The target, the bacterial UPF0235 protein A2521_10465: MKTANAGDLPASCLVEQQDGTLSLTVHVQPRASRTRLCGLHGNAVKLGITAPPLDGRANDMVIEFLARLFRLPKSALTIKTGHQSRAKILTIRTLSLQEAAGILELALRK

The starting design, an 82-residue minibinder: SREEIERENARLIAEYAALLPRYEAAARAQNAVFDEKMRRKYGEGGGLTPEQEAAYDDLLFAMNDYKLALFQELVDINRRIQ

Co-folded model of the target and the binder:
Amino acid sequence: MKTANAGDLPASCLVEQQDGTLSLTVHVQPRASRTRLCGLHGNAVKLGITAPPLDGRANDMVIEFLARLFRLPKSALTIKTGHQSRAKILTIRTLSLQEAAGILELALRK
Amino acid sequence: SREEIERENARLIAEYAALLPRYEAAARAQNAVFDEKMRRKYGEGGGLTPEQEAAYDDLLFAMNDYKLALFQELVDINRRIQ
Repeated sequence: MKTANAGDLPASCLVEQQDGTLSLTVHVQPRASRTRLCGLHGNAVKLGITAPPLDGRANDMVIEFLARLFRLPKSALTIKTGHQSRAKILTIRTLSLQEAAGILELALRK
Repeated sequence: SREEIERENARLIAEYAALLPRYEAAARAQNAVFDEKMRRKYGEGGGLTPEQEAAYDDLLFAMNDYKLALFQELVDINRRIQ
């Protein structure tokens, strides 16, 4: 099987940390008509959400969407930075870099 | 010596081959439980109670931990092959 590897993504949006967890950089676009991935923005993946910006529901929606995308329980995802910012960094547990990159690449090709 | 390296490589390759199906089975099992959760949460079954969803999430977290541990063992074995 040919791998859709991290070479097809911007270099820094998805990074494996020294402790084996993953770091994902997300740029949130609030007030979208539906929650979806919208492509890349610099070294971040753009994620449209339907909630207003900068409230607790926005963070919950980001976690819920990404958990579903990566096929993880919500407890495997944590917002590390950017709780009140459109620029967020999430920590992802229990998922390998190879799995995460493949899922993102496939989702972004839509 | 070359003979020692070849014997160790053969042992590691056999270990990898024995472990790989366990990793694949763990991945299939996790996928099946995840799919079941999605069908019950978003399907015609009326959703999940908070307690039911928490039970699925605890199970999935443990299953992912196990799968990732097996993956790490495979990586470690592969790194030792010369």

The binder's two helices lay across a site made of target loops and their neighboring helices. Helix 1 gathered Gln30, Asn31, Phe34 and Asp35 around the target's Arg71, while its Lys41 and Tyr42 reached the target's Glu64. Helix 2 laid a largely nonpolar face over the target's Pro73, Ala76, Thr94, Ser96 and Gln98, and its Lys67 formed a salt bridge with the target's Glu99. All structures and binding changes described here came from a prediction model, not from laboratory measurements.

## Step 1: N31A/Y42F/F61I

The first substitutions changed three of the binder's interface residues. Asn31 had hydrogen-bonded to target Arg71, Tyr42 had hydrogen-bonded to target Glu64 and leaned on target Arg68, and Phe61 had covered the target's Pro73, Ala76 and Thr94.

The variant was predicted to bind more weakly than the starting design and was dropped. The model could not place it reliably, so its contacts were unknown. Removing two hydrogen-bonding groups while shrinking a nonpolar side chain may have taken away too much at once.

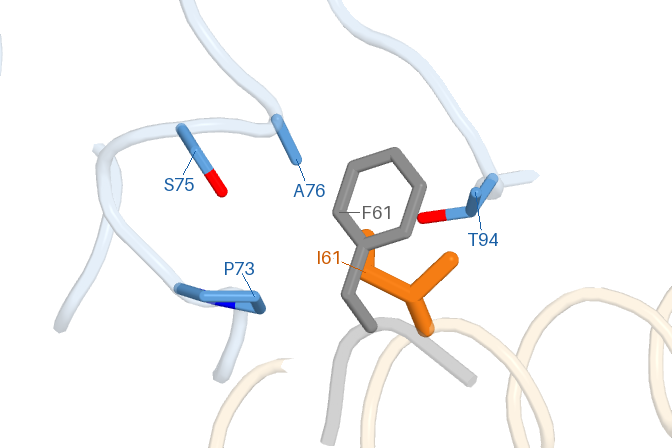
F61I beside target Pro73, Ala76 and Thr94, with the old side chain in gray, the new one in orange and target residues in blue. Each close-up shows one of several predicted models, with close polar atoms joined by dashes; the discussion ignores those that don't recur across predictions.

## Step 2: L19V/N31Q/F61I

Binder Phe61, over the target's Pro73 patch, again became isoleucine. Asn31, a partner of target Arg71, grew into glutamine, and Leu19, which had no lasting target contact, shrank to valine.

Predicted affinity was lower, and the starting design stayed. No dependable binding arrangement emerged. The longer amide may have fitted poorly against target Arg71, but either of the other substitutions could also have been responsible.

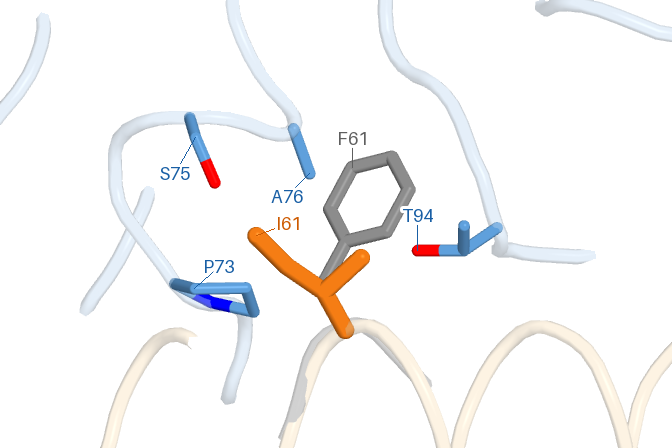
F61I near target Pro73, Ala76 and Thr94, with the variant overlaid on the earlier design's pose.

## Step 3: A54R/D58E/Q82R

None of these binder residues had touched the target consistently. Ala54 and Asp58 sat in helix 2, and Gln82 ended the chain.

The combination was computed to be unfavorable and was discarded. Its placement was uncertain, and contacts offered no explanation. One possibility was that extra positive charge suited an arginine-bearing site poorly.

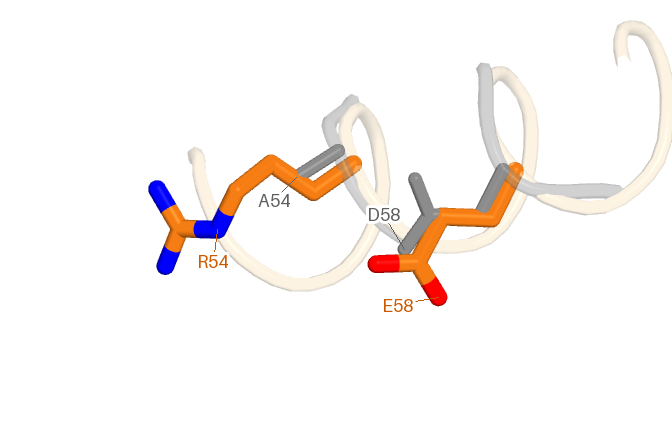
A54R and D58E on the binder, with no target residue close enough to be drawn.

## Step 4: F34Y/F61I/Q72R

In helix 1, binder Phe34 had rested against target Arg71. In helix 2, Phe61 had covered the target's Pro73, Ala76 and Thr94, while Gln72 had no regular partner.

This variant was predicted to bind much more tightly and became the best design so far. Tyr34 and Ile61 kept their predecessors' partners, Arg72 grazed target Gly20, and the salt bridge from binder Lys41 to target Glu64 disappeared.

Those modest contact changes did not explain so large a gain. Tyrosine offers a ring with a polar edge, plausibly a good match for arginine, and Arg72 may have extended the binder's reach. F61I had also appeared in two rejected variants, so it was no guarantee of improvement, and no single substitution could take the credit.

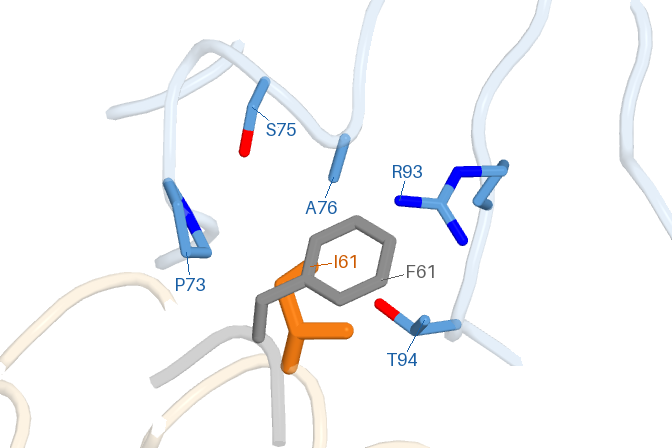
F61I among target Pro73, Ala76, Arg93 and Thr94.

## Step 5: Y34F/D35A/I61E

Binder Tyr34 had lain against target Arg71, and Asp35 had formed a salt bridge with that same arginine. Ile61 had occupied the patch around target Pro73.

The substitutions were predicted to destabilize the complex severely and were not kept. The model settled on no clear pose. Alanine could not maintain the salt bridge, and glutamate would have put a charge against a mostly nonpolar surface, so both halves of the interface probably suffered.

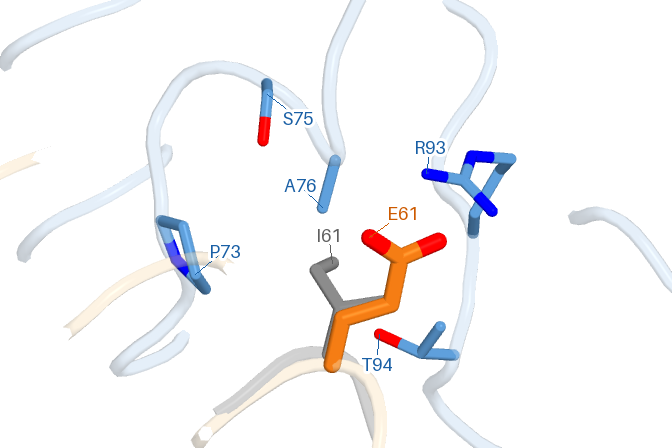
I61E superimposed on the earlier design's pose, near target Pro73, Ala76, Arg93 and Thr94.

## Step 6: Q30A/I61P

In the best design so far, binder Gln30 only brushed target Arg71, whereas Ile61 sat against the target's Pro73, Ala76 and Thr94.

By the model, the variant was far less likely to bind, and it was set aside without a trustworthy pose. Proline was the likelier culprit. It lacks the backbone amide hydrogen that a helix relies on, and it could have kinked helix 2 in the middle of its binding face.

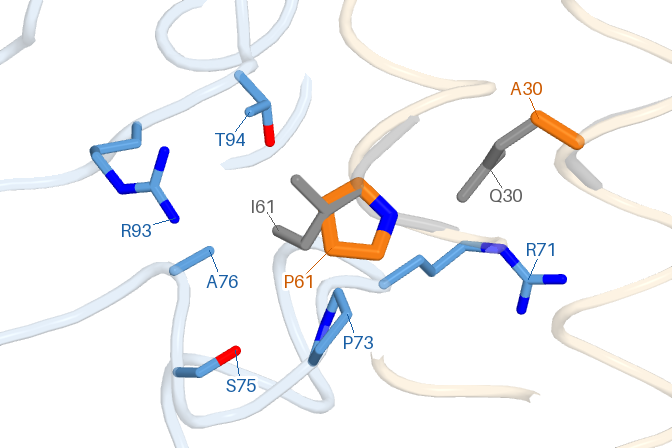
Q30A/I61P laid onto the earlier design's pose, with target Arg71, Pro73, Ala76 and Thr94.

## Step 7: D35Y/I61N/F71N

These substitutions spanned the interface. Binder Asp35 had paired with target Arg71, Ile61 had covered the target's Pro73 patch, and binder Phe71 had rested on the target's Ser96 and Gln98.

Predicted affinity fell sharply, so the step 4 design stood. The new contacts could not be read with confidence. The likely costs were the loss of a charge pair and the exchange of two hydrophobic side chains for asparagine, which is small, polar and a poor helix former.

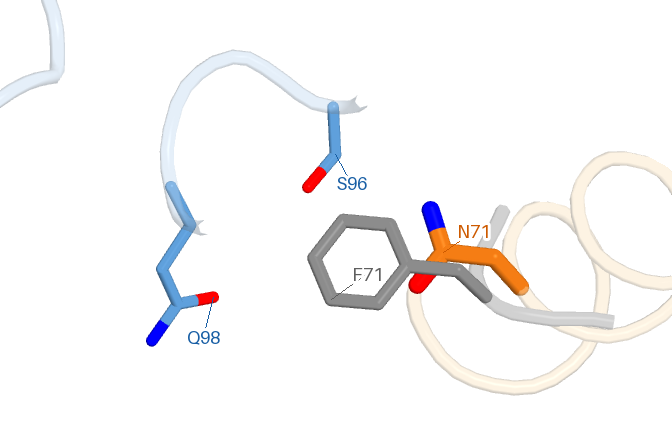
F71N beside target Ser96 and Gln98, with the variant placed in the earlier design's pose.

## Step 8: E24Q/Y42F

Both positions were in the binder's helix 1. Glu24 had no persistent target contact. Tyr42 still leaned on target Arg68 but no longer made its original hydrogen bond to target Glu64.

The pair was computed to be favorable, and both substitutions were carried forward. Phe42 stayed against target Arg68, and Gln24 remained out of contact. The ring apparently sufficed at position 42, and shedding an unpaired hydroxyl may have helped, although the removal of a negative charge at position 24 could also have contributed.

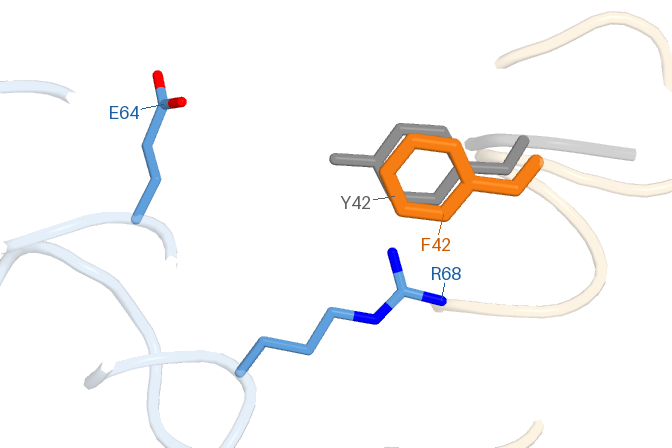
Y42F next to target Glu64 and Arg68.

## Step 9: N31A/A54R

Binder Asn31 had hydrogen-bonded to target Arg71, while Ala54 had no regular contact with the target.

This variant was predicted to bind more weakly and was rejected. Ala31 held target Arg71 through a backbone hydrogen bond, and Arg54 found no steady partner. The missing amide could have mattered, but A54R had now appeared in two unfavorable variants, which made it a suspect too.

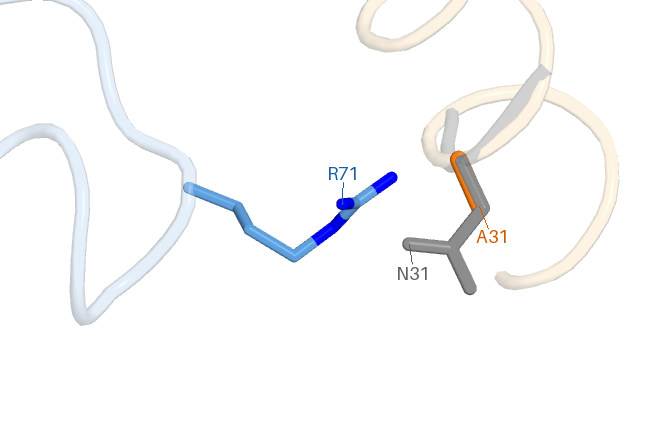
N31A beside target Arg71.

## Step 10: E3A/Q30T/N31A

N31A returned in different company. Binder Asn31 had hydrogen-bonded to target Arg71, and Gln30 to that residue's backbone. Glu3, near the start of helix 1, lay outside the interface.

The set was predicted to stabilize the complex and gave a new best design so far. Ala31 made its backbone hydrogen bond to target Arg71, while Thr30 and Ala3 had no lasting contacts. Over on helix 2, Asp65 now touched target Thr94.

The Asn31 side chain was therefore dispensable here, casting more suspicion on A54R in step 9. Alanine favors helices, and smaller side chains may have let the binder settle a little differently, but the source of the gain was not isolated.

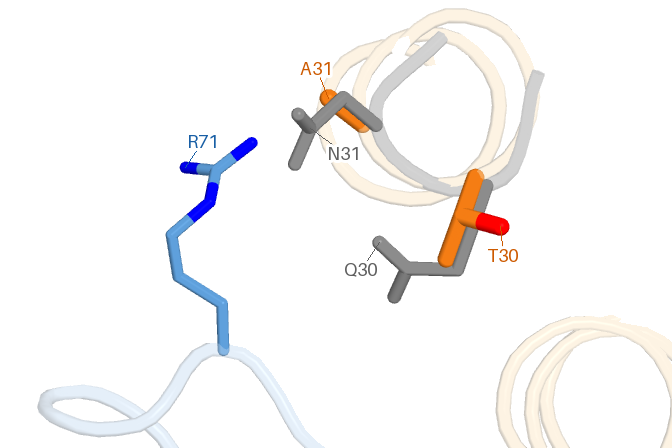
Q30T and N31A near target Arg71.

## Step 11: D57Y/F71H

These binder residues sat toward opposite ends of helix 2's binding face, Asp57 against target Pro73 and Phe71 against the target's Ser96 and Gln98.

The result was computed to be strongly unfavorable and was not kept. No reliable complex was found. Tyrosine may have been too bulky beside target Pro73, and histidine's smaller, more polar ring may have been a poor stand-in for phenylalanine.

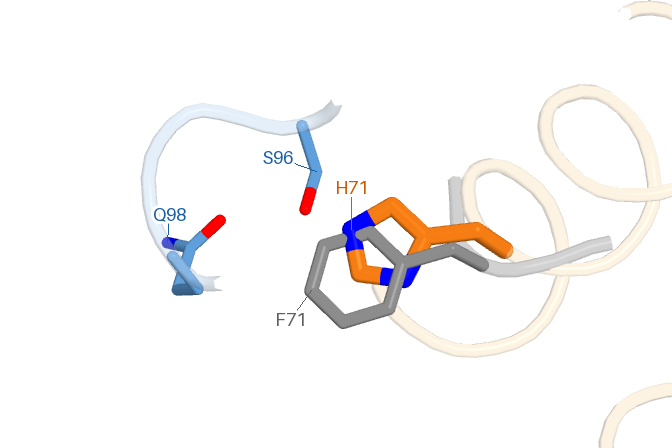
F71H overlaid on the earlier design's pose, beside target Ser96 and Gln98.

## Step 12: D35E/D65Q/R72Y

Binder Asp35 had paired with target Arg71, and Asp65 had touched target Thr94. By this stage, binder Arg72 had a salt bridge to target Glu16 and a hydrogen bond to the backbone of target Gly20.

Predicted affinity was much lower, and the variant was discarded. Glu35 preserved the salt bridge and Gln65 still met target Thr94, but Tyr72 managed only a hydrogen bond to target Glu16. Losing arginine's charge and its hold on the target backbone seemed the clearest cause, though the longer side chains at 35 and 65 could have added strain.

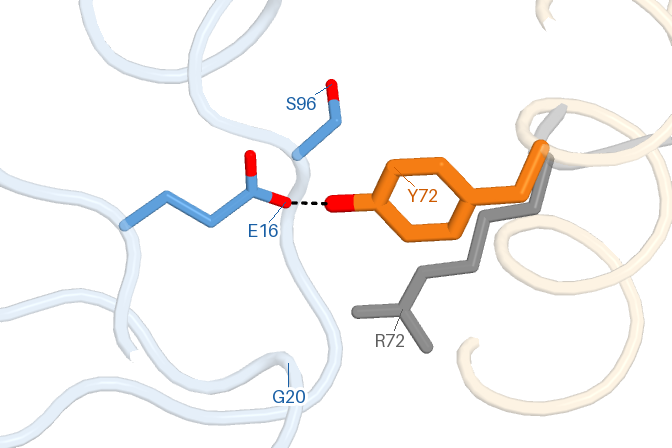
R72Y with target Glu16, Gly20 and Ser96.

## Step 13: Y34F/F42H

Two aromatic residues in the binder's helix 1 changed. Tyr34 had pressed against target Arg71, while Phe42 by now only skimmed target Arg68.

The model judged this variant much less likely to bind and gave it no convincing pose, so it too was dropped. The Tyr34 hydroxyl may have mattered, or position 42 may have needed a more hydrophobic ring than histidine despite its light contact.

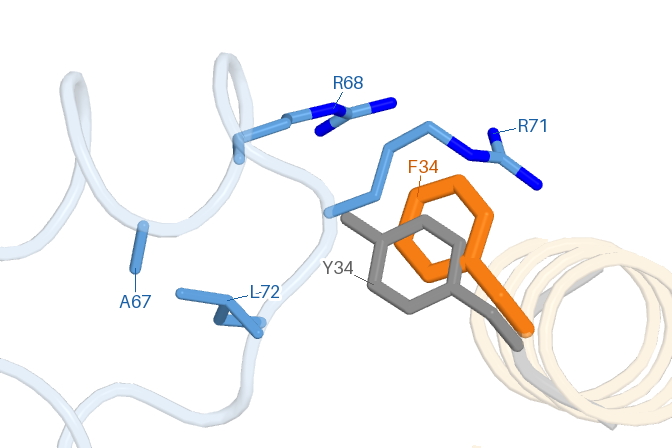
Y34F in the earlier design's pose, near target Ala67, Arg68, Arg71 and Leu72.

## Step 14: A14G/A17E/Y34F

Binder Tyr34, against target Arg71, again lost its hydroxyl. This time the accompanying substitutions were at Ala14 and Ala17, helix 1 residues outside the interface.

The variant was predicted to bind more weakly, leaving the step 10 design in place. Phe34 still lay against target Arg71, and neither Gly14 nor Glu17 engaged the target, so the contacts did not explain the loss. Every variant carrying Y34F had fared worse, suggesting a preference for tyrosine, but glycine could also have loosened the helix here.

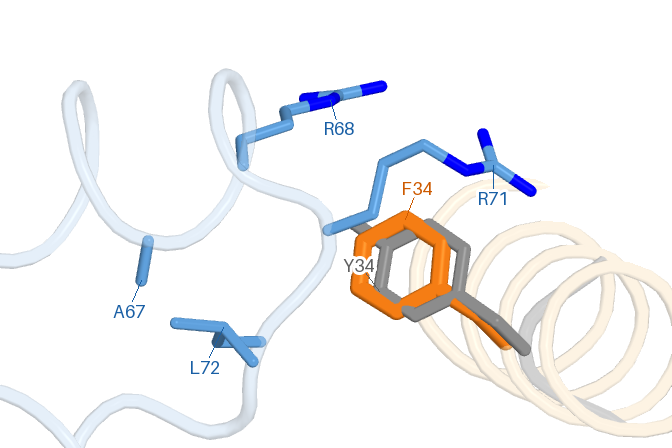
Y34F among target Ala67, Arg68, Arg71 and Leu72.

## Step 15: K67Q/F71L/R72K

This step altered a cluster on helix 2. Binder Lys67 had formed a salt bridge with target Glu99, Phe71 had covered the target's Ser96 and Gln98, and Arg72 had held the target's Glu16 and Gly20.

The substitutions were predicted to destabilize the complex greatly and were rejected. The binder adopted a different pose, with Gln67 hydrogen-bonding to and lying against target Arg71, Leu71 meeting the target's Arg71 and Ile103, and Lys72 touching target Glu99. The shift suggested that the original trio had together helped to position helix 2.

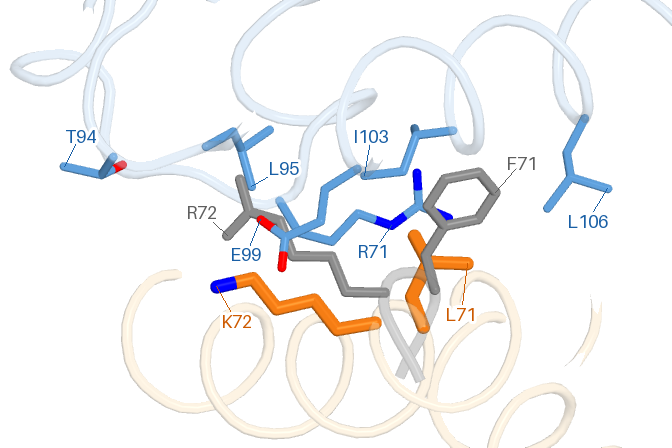
F71L/R72K with the old binder laid onto the new pose, near target Arg71, Glu99 and Ile103.

## Step 16: D57V/D65N/R72N

Three charged binder residues became neutral. Asp57 had rested on target Pro73, Asp65 had rested on target Thr94, and Arg72 had reached the target's Glu16 and Gly20.

The variant was predicted to bind far more weakly and was not adopted. Its position on the target was unresolved. Asparagine could not replace arginine's charge or reach, echoing step 12, and both valine and asparagine are poor helix formers, so several effects may have combined.

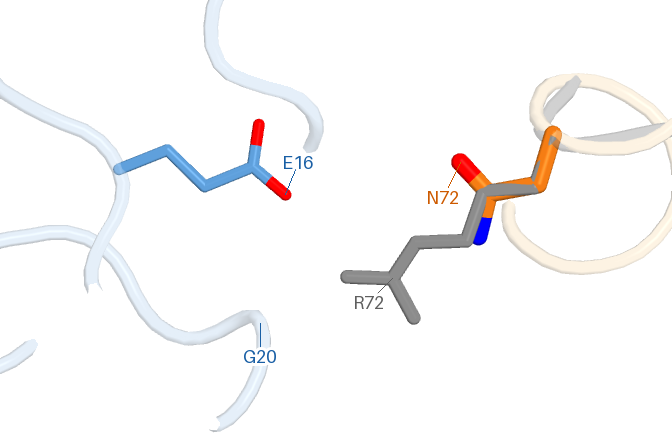
R72N near target Glu16 and Gly20, with the variant superimposed on the earlier design's pose.

## The final design and what the target favored

The best design overall came from step 10: SRAEIERENARLIAEYAALLPRYQAAARATAAVYDEKMRRKFGEGGGLTPEQEAAYDDLLIAMNDYKLALFRELVDINRRIQ

It carried E3A/E24Q/Q30T/N31A/F34Y/Y42F/F61I/Q72R, accumulated in steps 4, 8 and 10. It was predicted to bind much more tightly than the starting design, with a confidently modelled interface.

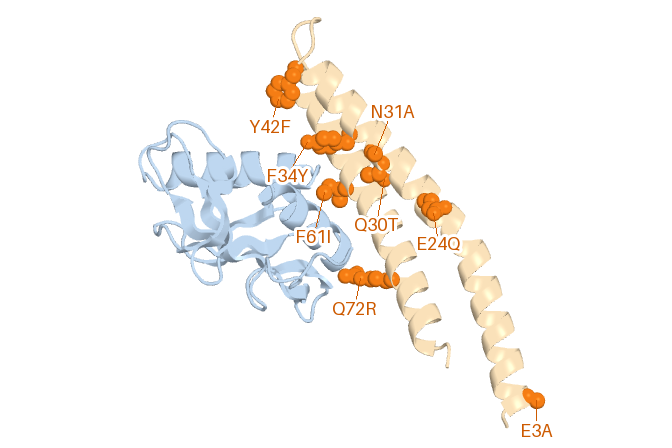
The final complex, with the target in pale blue, the binder in pale orange and side chains that differ from the start as orange spheres.

Because substitutions always came in groups, the preferences at individual positions remained inferences. Around target Arg71, the predictions favored an aromatic ring at binder position 34, preferably tyrosine, and a negative charge from Asp35. Alanine sufficed at 31, where the backbone supplied the hydrogen bond, and phenylalanine served at 42.

Along helix 2, they favored a hydrophobic face. Binder Leu60 and Ile61 covered the target's Pro73 patch, Leu68 lay along target Thr94 to Ser96, and Phe71 spread its ring over the target's Ser96 and Gln98. The binder's short polar Asp57, Asn64 and Asp65 bordered that face, while its long, positive Lys67 and Arg72 paired with the target's Glu99 and Glu16, respectively.

The predictions went against variants with proline or a polar residue at binder position 61, a smaller or more polar side chain at 71, no acid at 35, arginine at 54, or a replacement for Arg72. Overall, they favored two intact helices presenting a nonpolar center, with matched charges around it.